The target is a tRNA-splicing endonuclease subunit Sen15 domain-containing protein from Phaffomycetaceae, possibly a single domain of it: MSALHQVKQNLLFYSLWTDVKEVPLKEETVLSGIPKNHLLGDDEEEGNQGGVPAPIKPEFVLPIMLGEQLTPSRLSTVFEQLHSPKRLVAGVVNDDGTVVYYIVHNGIAKPKKN

The starting design is a 64-residue minibinder: QSKRKLFIITLYVEDGDRRYRFSAPLGDKKAVEYLEKEYEKLPPKVKKRLKLFIKFLLKFLKEN

Predicted structure:
Amino acid sequence: MSALHQVKQNLLFYSLWTDVKEVPLKEETVLSGIPKNHLLGDDEEEGNQGGVPAPIKPEFVLPIMLGEQLTPSRLSTVFEQLHSPKRLVAGVVNDDGTVVYYIVHNGIAKPKKN
Amino acid sequence: QSKRKLFIITLYVEDGDRRYRFSAPLGDKKAVEYLEKEYEKLPPKVKKRLKLFIKFLLKFLKEN
Repeated sequence: MSALHQVKQNLLFYSLWTDVKEVPLKEETVLSGIPKNHLLGDDEEEGNQGGVPAPIKPEFVLPIMLGEQLTPSRLSTVFEQLHSPKRLVAGVVNDDGTVVYYIVHNGIAKPKKN
Repeated sequence: QSKRKLFIITLYVEDGDRRYRFSAPLGDKKAVEYLEKEYEKLPPKVKKRLKLFIKFLLKFLKEN
């Protein structure tokens, strides 16, 4: 059973995301969907203005089996193919079959300005 | 002229009313060592999640 299938099932039936879709890329397939709740940390990245909560945005999920190679090159290629979102969710299938999620922030090299 | 991107990986965990955040740049051995020092003082749920996160981050150190 692939990481793609295991993560998709976990998103649908445990995390209760909606509109979960497979997104084929050149060398792998990722997922997209709408989280049930704002991802943890959204308050820190987006200011609350006037007390009106921002709408929950679609997110991409990169399914990863713990034994796979995940390199900076692979991540760069995935981000580029998804049109460089600010972040994606890594869905990692561990040795015991549990799926855990991490936030992967898109890498940016900033020039020194001083 | 390097086009290396630095990817930061973040774990968020809720345990009751408390929220925990752990971040490390991909491939940063010292960041992982710091996370290992924090491990012993954490509640069991948070410890379990951080252990898995460290295992994941250590995989990248071996391959990079």

The site centres on the target strand running from Val100 to His105. The binder's first strand pairs with it, Ile8 and Thr10 making backbone hydrogen bonds to target His105 and Ile103. Binder Phe7 rests against a neighbouring target helix, while the binder's second helix covers target Leu66, Leu70, Val92 and Tyr102. All structures and binding effects are predicted in silico, not measured.

## Round 1: K5H/F53I

In the starting design, binder Lys5 lies against target Gly107, and binder Phe53 meets target Tyr102 through both packing and a backbone hydrogen bond. Substituting both gives a large predicted loss. The variant cannot be placed reliably on the target. Losing the aromatic contact may matter, but the two effects cannot be separated.

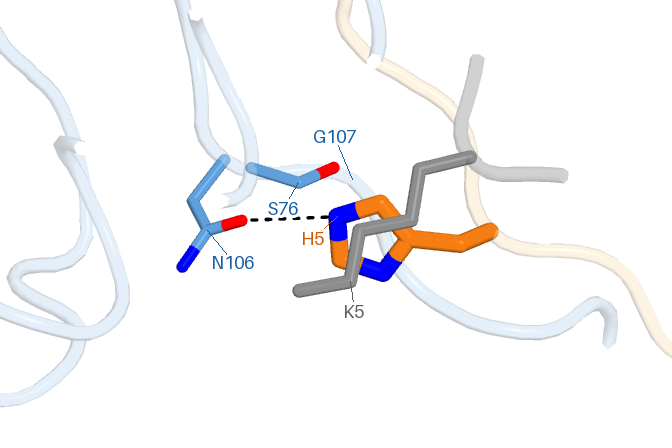
K5H, with the old side chain in gray, the new one in orange, and target Ser76, Asn106 and Gly107 in blue. Each close-up shows one of several predicted models, with close polar atoms joined by dashes; the text goes by what most predictions agree on, which may be fewer bonds.

## Round 2: L11H

Binder Leu11, on the pairing strand, touches target Tyr102. With histidine here, the design is predicted to bind more weakly. His11 still reaches the tyrosine, so a polar ring probably suits this spot less well than a hydrocarbon side chain.

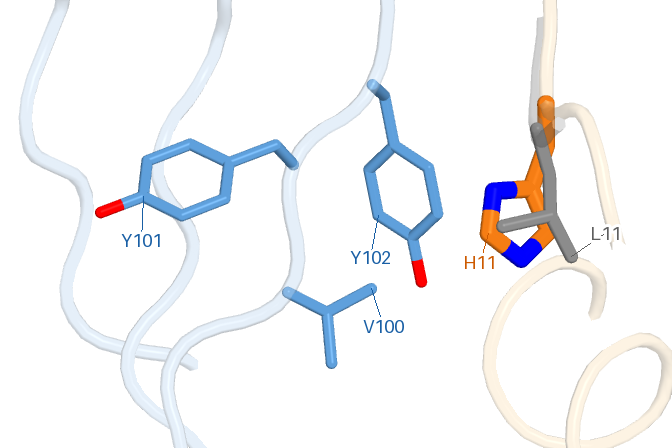
L11H beside target Val100, Tyr101 and Tyr102.

## Round 3: L52R

Leu52, in the binder's second helix, only grazes target Asn94, Val100 and Tyr102. Arginine is computed to be strongly unfavorable. No dependable model of the complex emerges, but a long, charged side chain is plausibly hard to accommodate beside this largely nonpolar patch.

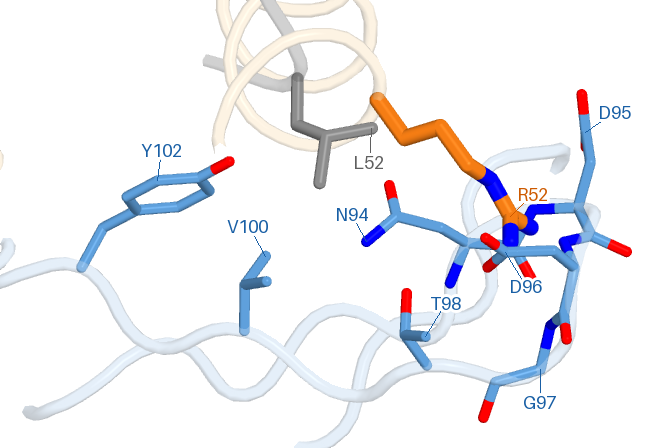
L52R laid onto the earlier design's pose, with target residues including Asn94, Asp95, Val100 and Tyr102.

## Round 4: R21G

Arg21, on the binder's second strand, has no persistent contact with the target. Glycine brings a large predicted loss and leaves the binding mode uncertain. Contacts do not explain this. Glycine is a poor strand former and may destabilize the sheet that presents the pairing strand.

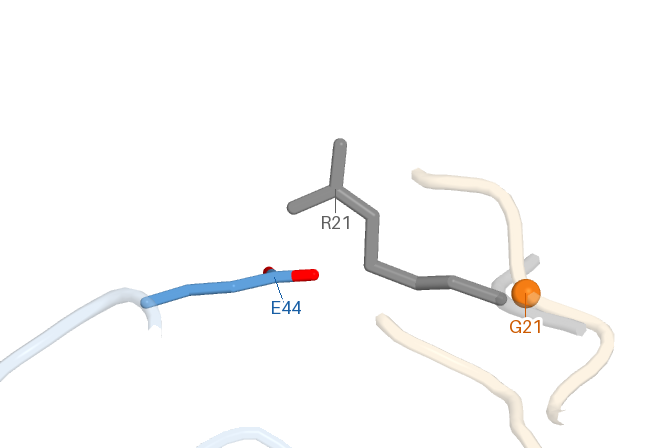
R21G laid onto the earlier design's pose, with target Glu44.

## Round 5: K5R

Binder Lys5, the loop residue against target Gly107, becomes arginine. Predicted binding is essentially unchanged, and the starting design remains the current lead. Arg5 keeps the contact and adds a hydrogen bond to the Gly107 backbone, while binder Glu63 gains one to the backbone of target Leu70. Such bonds may do little more than replace bonds to water.

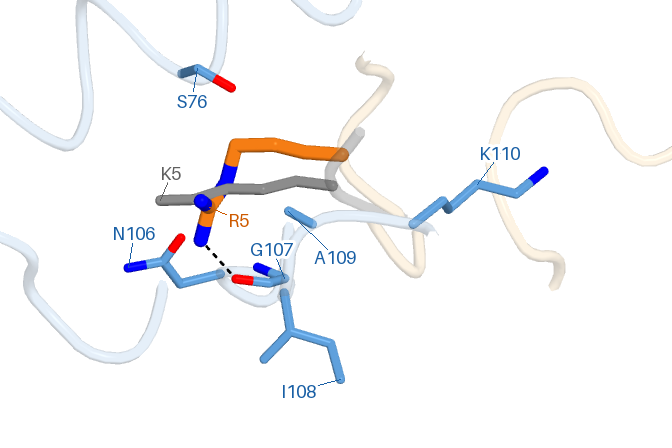
K5R with target Ser76 and the stretch from Asn106 to Lys110.

## Round 6: F56W

Binder Phe56 sits among target Ile64, Leu66, Val92 and Tyr102. Tryptophan is computed to be neutral and is not kept. The larger ring retains Val92 and Tyr102 but trades the other target partners for Leu70, and binder Leu6 gains a backbone hydrogen bond with target Ile108. The patch appears to accept either aromatic residue.

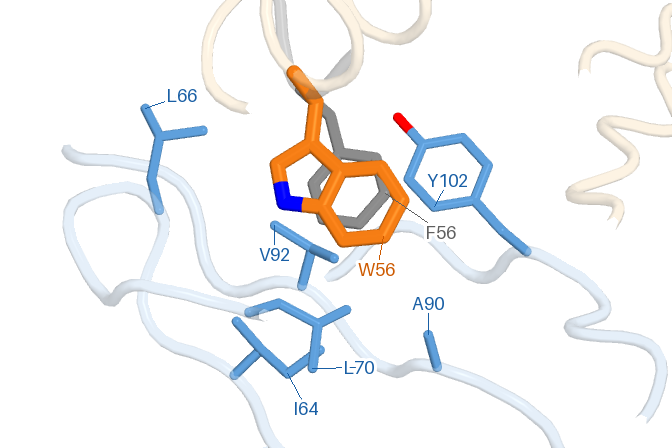
F56W among target Ile64, Leu66, Leu70, Val92 and Tyr102.

## Round 7: R4S

Binder Arg4 makes only glancing contact with target Ala109. With serine, the modelled interface holds level, so the current lead stays. Ser4 brushes target Ile108, Ala109 and Lys110, and the backbone bond between binder Leu6 and target Ile108 appears again. The side chain at position 4 seems to contribute little.

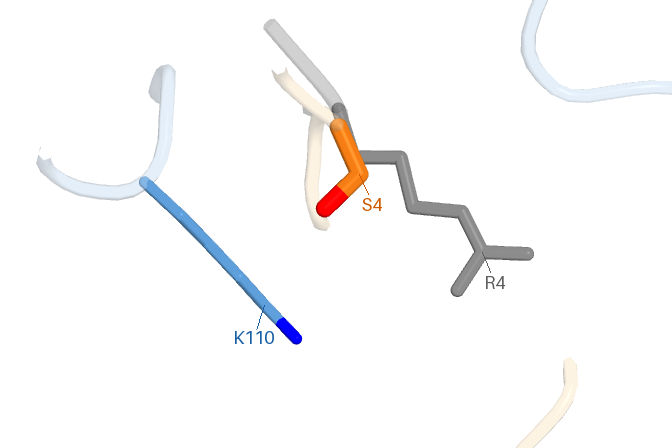
R4S near target Lys110.

## Round 8: I8V/K59L

Binder Ile8 pairs with the backbone of target His105 and leans against that residue, while binder Lys59 touches target Gly67. The substitutions yield no clear predicted change and are set aside. Val8 preserves both interactions, and Leu59 reaches target Leu66 as well as Gly67. Both look tolerated, although opposing effects could cancel.

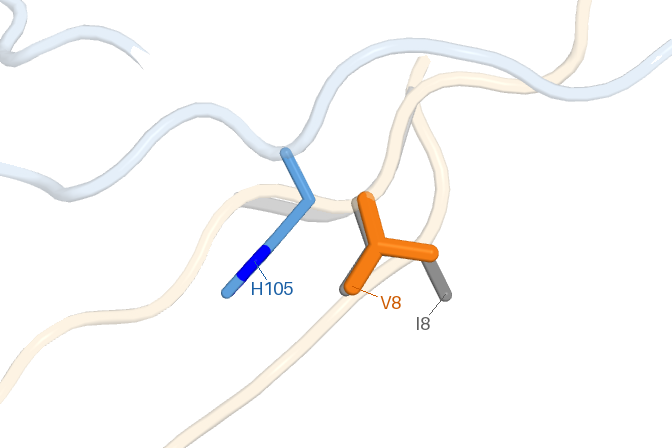
I8V against target His105.

## Round 9: E14Q

Glu14, on the binder's first strand, rests on target Leu40. The glutamine variant is predicted to bind about as well as the current lead and is not adopted. Gln14 touches the leucine more lightly, and binder Leu6 again bonds to the target Ile108 backbone. The negative charge appears dispensable.

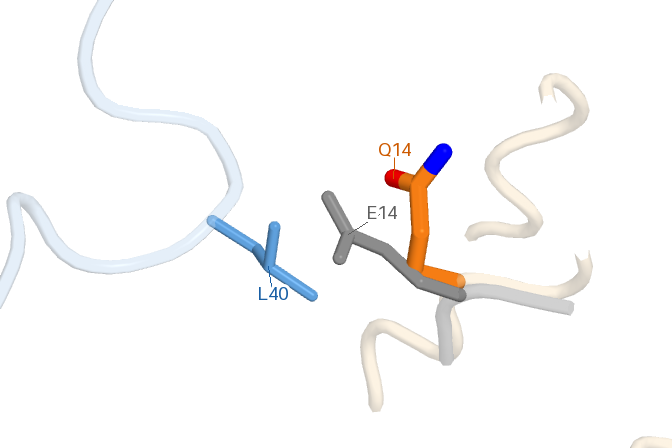
E14Q next to target Leu40.

## Round 10: V32I/E63N

Val32, in the binder's first helix, makes no lasting target contact, whereas Glu63, at the end of the second, lies against target Gln69. Together the substitutions give a predicted gain, and this variant becomes the current lead.

Ile32 still has no regular target partner and Asn63 only skims target Gly67, Glu68 and Gln69, but binder Asn64 now hydrogen bonds to the backbone of target Leu70. The helix end may settle better against this target loop, or Ile32 may improve the binder's own packing. Neither substitution is tested alone.

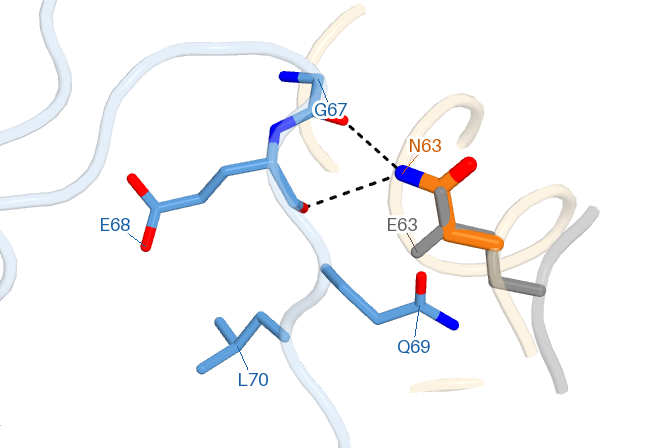
E63N alongside target Gly67, Glu68, Gln69 and Leu70.

## Round 11: L6Y/L11A

In the current lead, binder Leu6 shares a backbone hydrogen bond with target Ile108, and binder Leu11 contacts target Tyr102. The modelled interface deteriorates when both are replaced. Tyr6 loses the bond, and binder Lys5 and Phe7 let go of the target loop around Gly107, though Ala11 still touches Tyr102. A loosened binder loop and a smaller side chain at position 11 could each contribute.

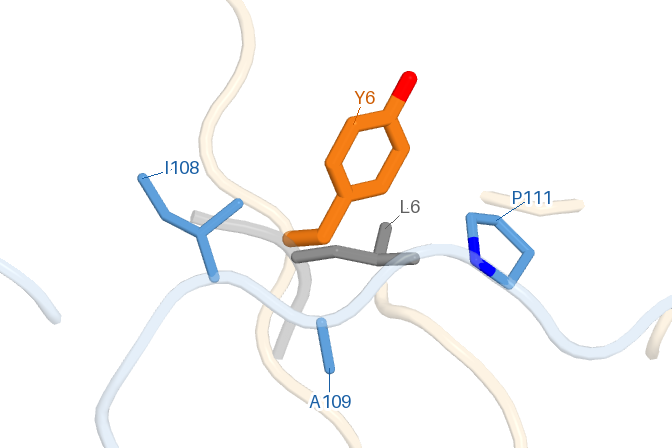
L6Y with target Ile108, Ala109 and Pro111.

## Round 12: K5W/L11I

This pair replaces binder Lys5, against target Gly107, and binder Leu11, against target Tyr102. The result is predicted to bind much more weakly. Trp5 only brushes target Pro72 and Gly107. Ile11 keeps its contact, but binder Phe53 loses its hydrogen bond to Tyr102, and binder Phe7 and Lys55 part from target Gly107 and Leu66, respectively. Either a bulky ring in the loop or a beta-branched residue beside the tyrosine might upset the fit.

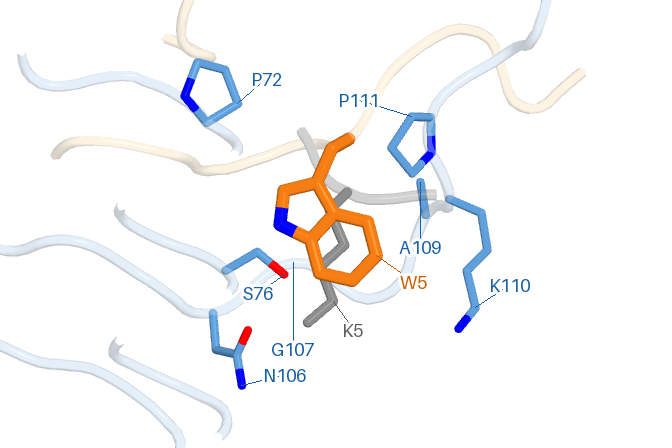
K5W with target residues including Pro72, Ser76 and Gly107.

## Round 13: L6N/N64L

Binder Leu6 bonds to the target Ile108 backbone, while binder Asn64 bonds to the target Leu70 backbone and touches Thr71. The double substitution is computed to be unfavorable. Both hydrogen bonds disappear, leaving Asn6 in faint contact and Leu64 against target Pro72. The new nonpolar contact apparently fails to make up for what is lost at the two ends.

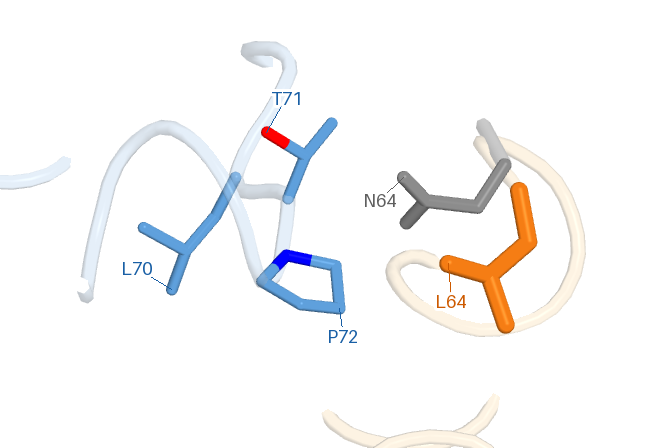
N64L beside target Leu70, Thr71 and Pro72.

## Round 14: F7S/I8M

Binder Phe7 nestles among target Pro72, Leu75, Ser76, Phe79, Asn106 and Gly107, and binder Ile8 lies along target His105. A large predicted loss follows their replacement, and the binder shifts on the target.

Ser7 hydrogen bonds to the backbone of target His105 and Gly107, Met8 keeps only its backbone pairing, and binder Leu6 moves onto target Leu75 and Phe79. Binder Thr10 and Tyr12 lose their contacts with target His105 and Leu40, respectively. The move by Leu6 suggests that the vacated surface favors hydrophobic cover, though Met8 may share responsibility for the loss.

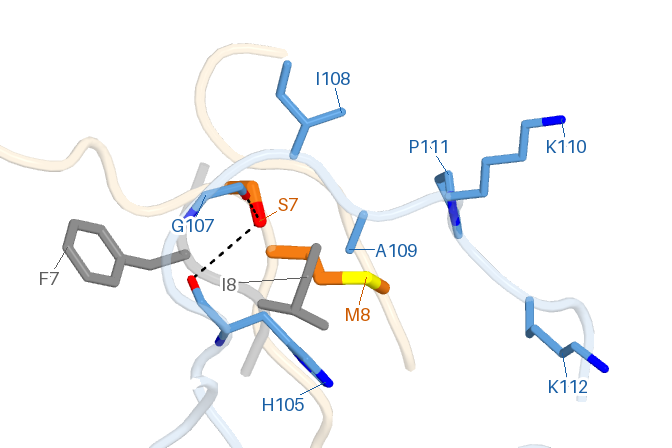
F7S/I8M, with the old binder laid onto the new pose, near target His105 and the stretch from Gly107 to Lys112.

## Round 15: E14A/F53G

Binder Glu14 touches target Leu40, and binder Phe53 sits against target Tyr102. With both side chains cut back, the modelled interface deteriorates sharply. Ala14 hardly reaches the leucine, and Gly53 keeps the backbone hydrogen bond to the tyrosine but none of the packing. Contacts rearrange elsewhere too, with binder Thr10 losing its bond to target His105. F53G is the likelier cause, since it removes a ring and puts glycine in a helix, but it is not isolated.

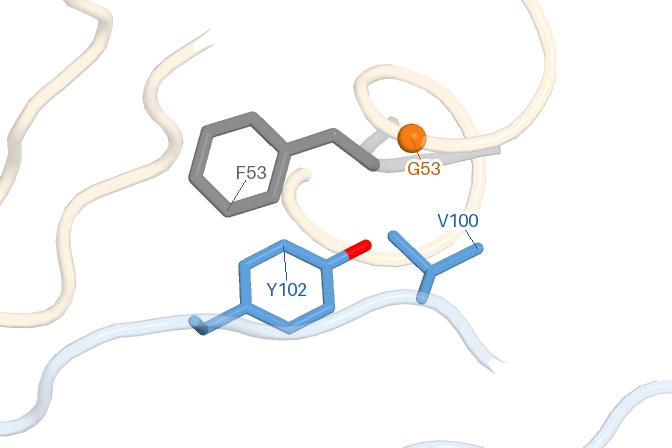
F53G with target Val100 and Tyr102.

## Round 16: L6G

Binder Leu6, the backbone partner of target Ile108, now changes alone. Glycine is predicted to bind more weakly than the current lead. Its backbone pairs with target Gly107 instead, binder Lys5 and Phe7 lose contact with that residue, and binder Asn64 loses its bond to target Leu70. Tyrosine and asparagine also give up the Ile108 bond, so leucine may help hold the loop in the shape that forms it.

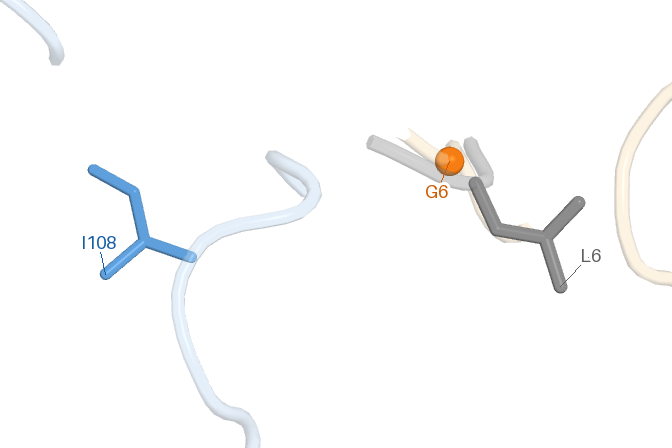
L6G next to target Ile108.

## Round 17: I8T

Threonine replaces binder Ile8, which both pairs with and rests on target His105. The outcome is a predicted loss. Thr8 retains both interactions, yet binder Lys5 and Phe7 leave target Gly107, and the bond from binder Asn64 to target Leu70 breaks. Similarly shaped valine appears tolerated in round 8, alongside K59L, which points to polarity more than size.

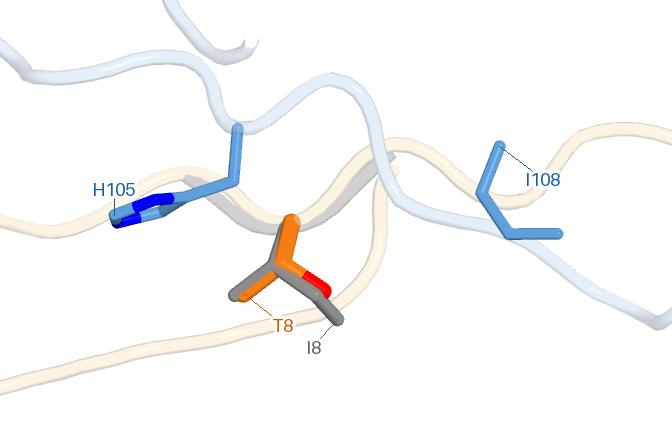
I8T with target His105 and Ile108.

## Round 18: L6S/N63E

Serine replaces binder Leu6, which bonds to target Ile108, and binder Asn63, lightly touching target Gly67 to Gln69, reverts to glutamate. This combination is computed to be unfavorable. Ser6 lacks the backbone bond, and Glu63 returns to target Gln69 while binder Asn64 loses its bond to target Leu70. That fits a role for Asn63, but L6G alone breaks the same bond, so the reversion need not be the cause.

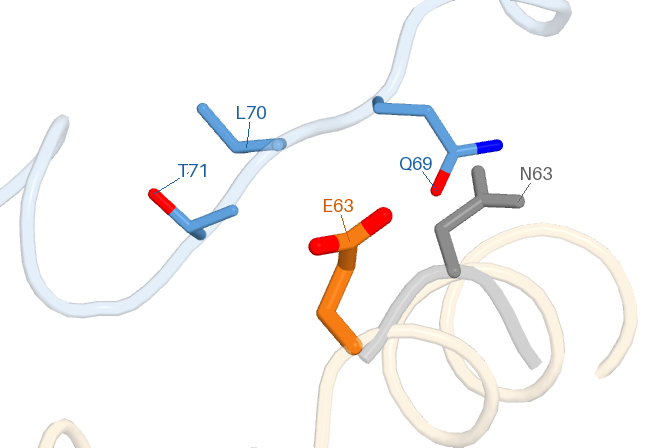
N63E, with the old binder laid onto the new pose, beside target Gln69, Leu70 and Thr71.

## Round 19: I9V

Binder Ile9, on the pairing strand, contacts target Tyr102 and Val104. The valine variant is predicted to bind more tightly and becomes the current lead. Val9 has the same partners, so the contacts offer no direct explanation. Removing a carbon may ease crowding while preserving a branched, strand-favoring side chain.

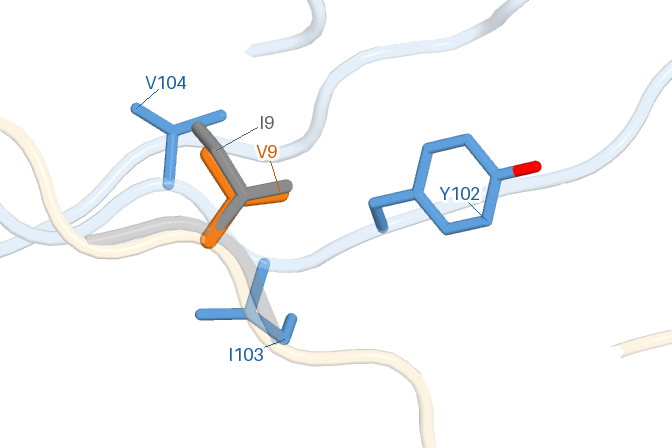
I9V against target Tyr102, Ile103 and Val104.

## The resulting design

The best design overall carries I9V/V32I/E63N, and its interface is predicted with confidence: QSKRKLFIVTLYVEDGDRRYRFSAPLGDKKAIEYLEKEYEKLPPKVKKRLKLFIKFLLKFLKNN

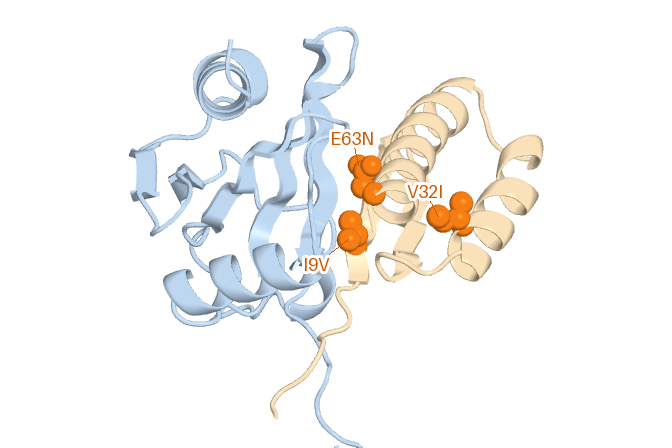
The whole final complex, with the target in pale blue, the binder in pale orange, and the side chains changed by I9V/V32I/E63N as orange spheres.

## What this target wants

The predictions favor a binder strand paired with target Ile103 and His105 through the backbones of binder positions 10 and 8. Along it they favor nonpolar side chains of fitting size: isoleucine or probably valine at 8, valine over isoleucine at 9, and leucine at 11. Just ahead of the strand, the preferred designs keep Phe7 against target Pro72, Leu75 and Phe79, and Leu6 where its backbone can bond to target Ile108.

On the binder's second helix, the models favor hydrophobic cover around target Tyr102, with Leu52, Phe53 and either phenylalanine or tryptophan at 56. Asparagines at 63 and 64, in a design that also carries Ile32, supply hydrogen bonds to target Gln69 and Leu70. Salt bridges from binder Arg19 and Lys55 to target Asp43 and Asp95 persist but are untested, while binder positions 4, 5 and 14 accept serine, arginine and glutamine, respectively.

The predictions argue against polar residues at binder positions 8 and 11, arginine at 52, and glycine at 6 or 21, even though position 21 has no regular contact with the target. On the less direct evidence of paired substitutions, they also discourage rings at position 5, other replacements for Leu6, and removing Phe7 or Phe53.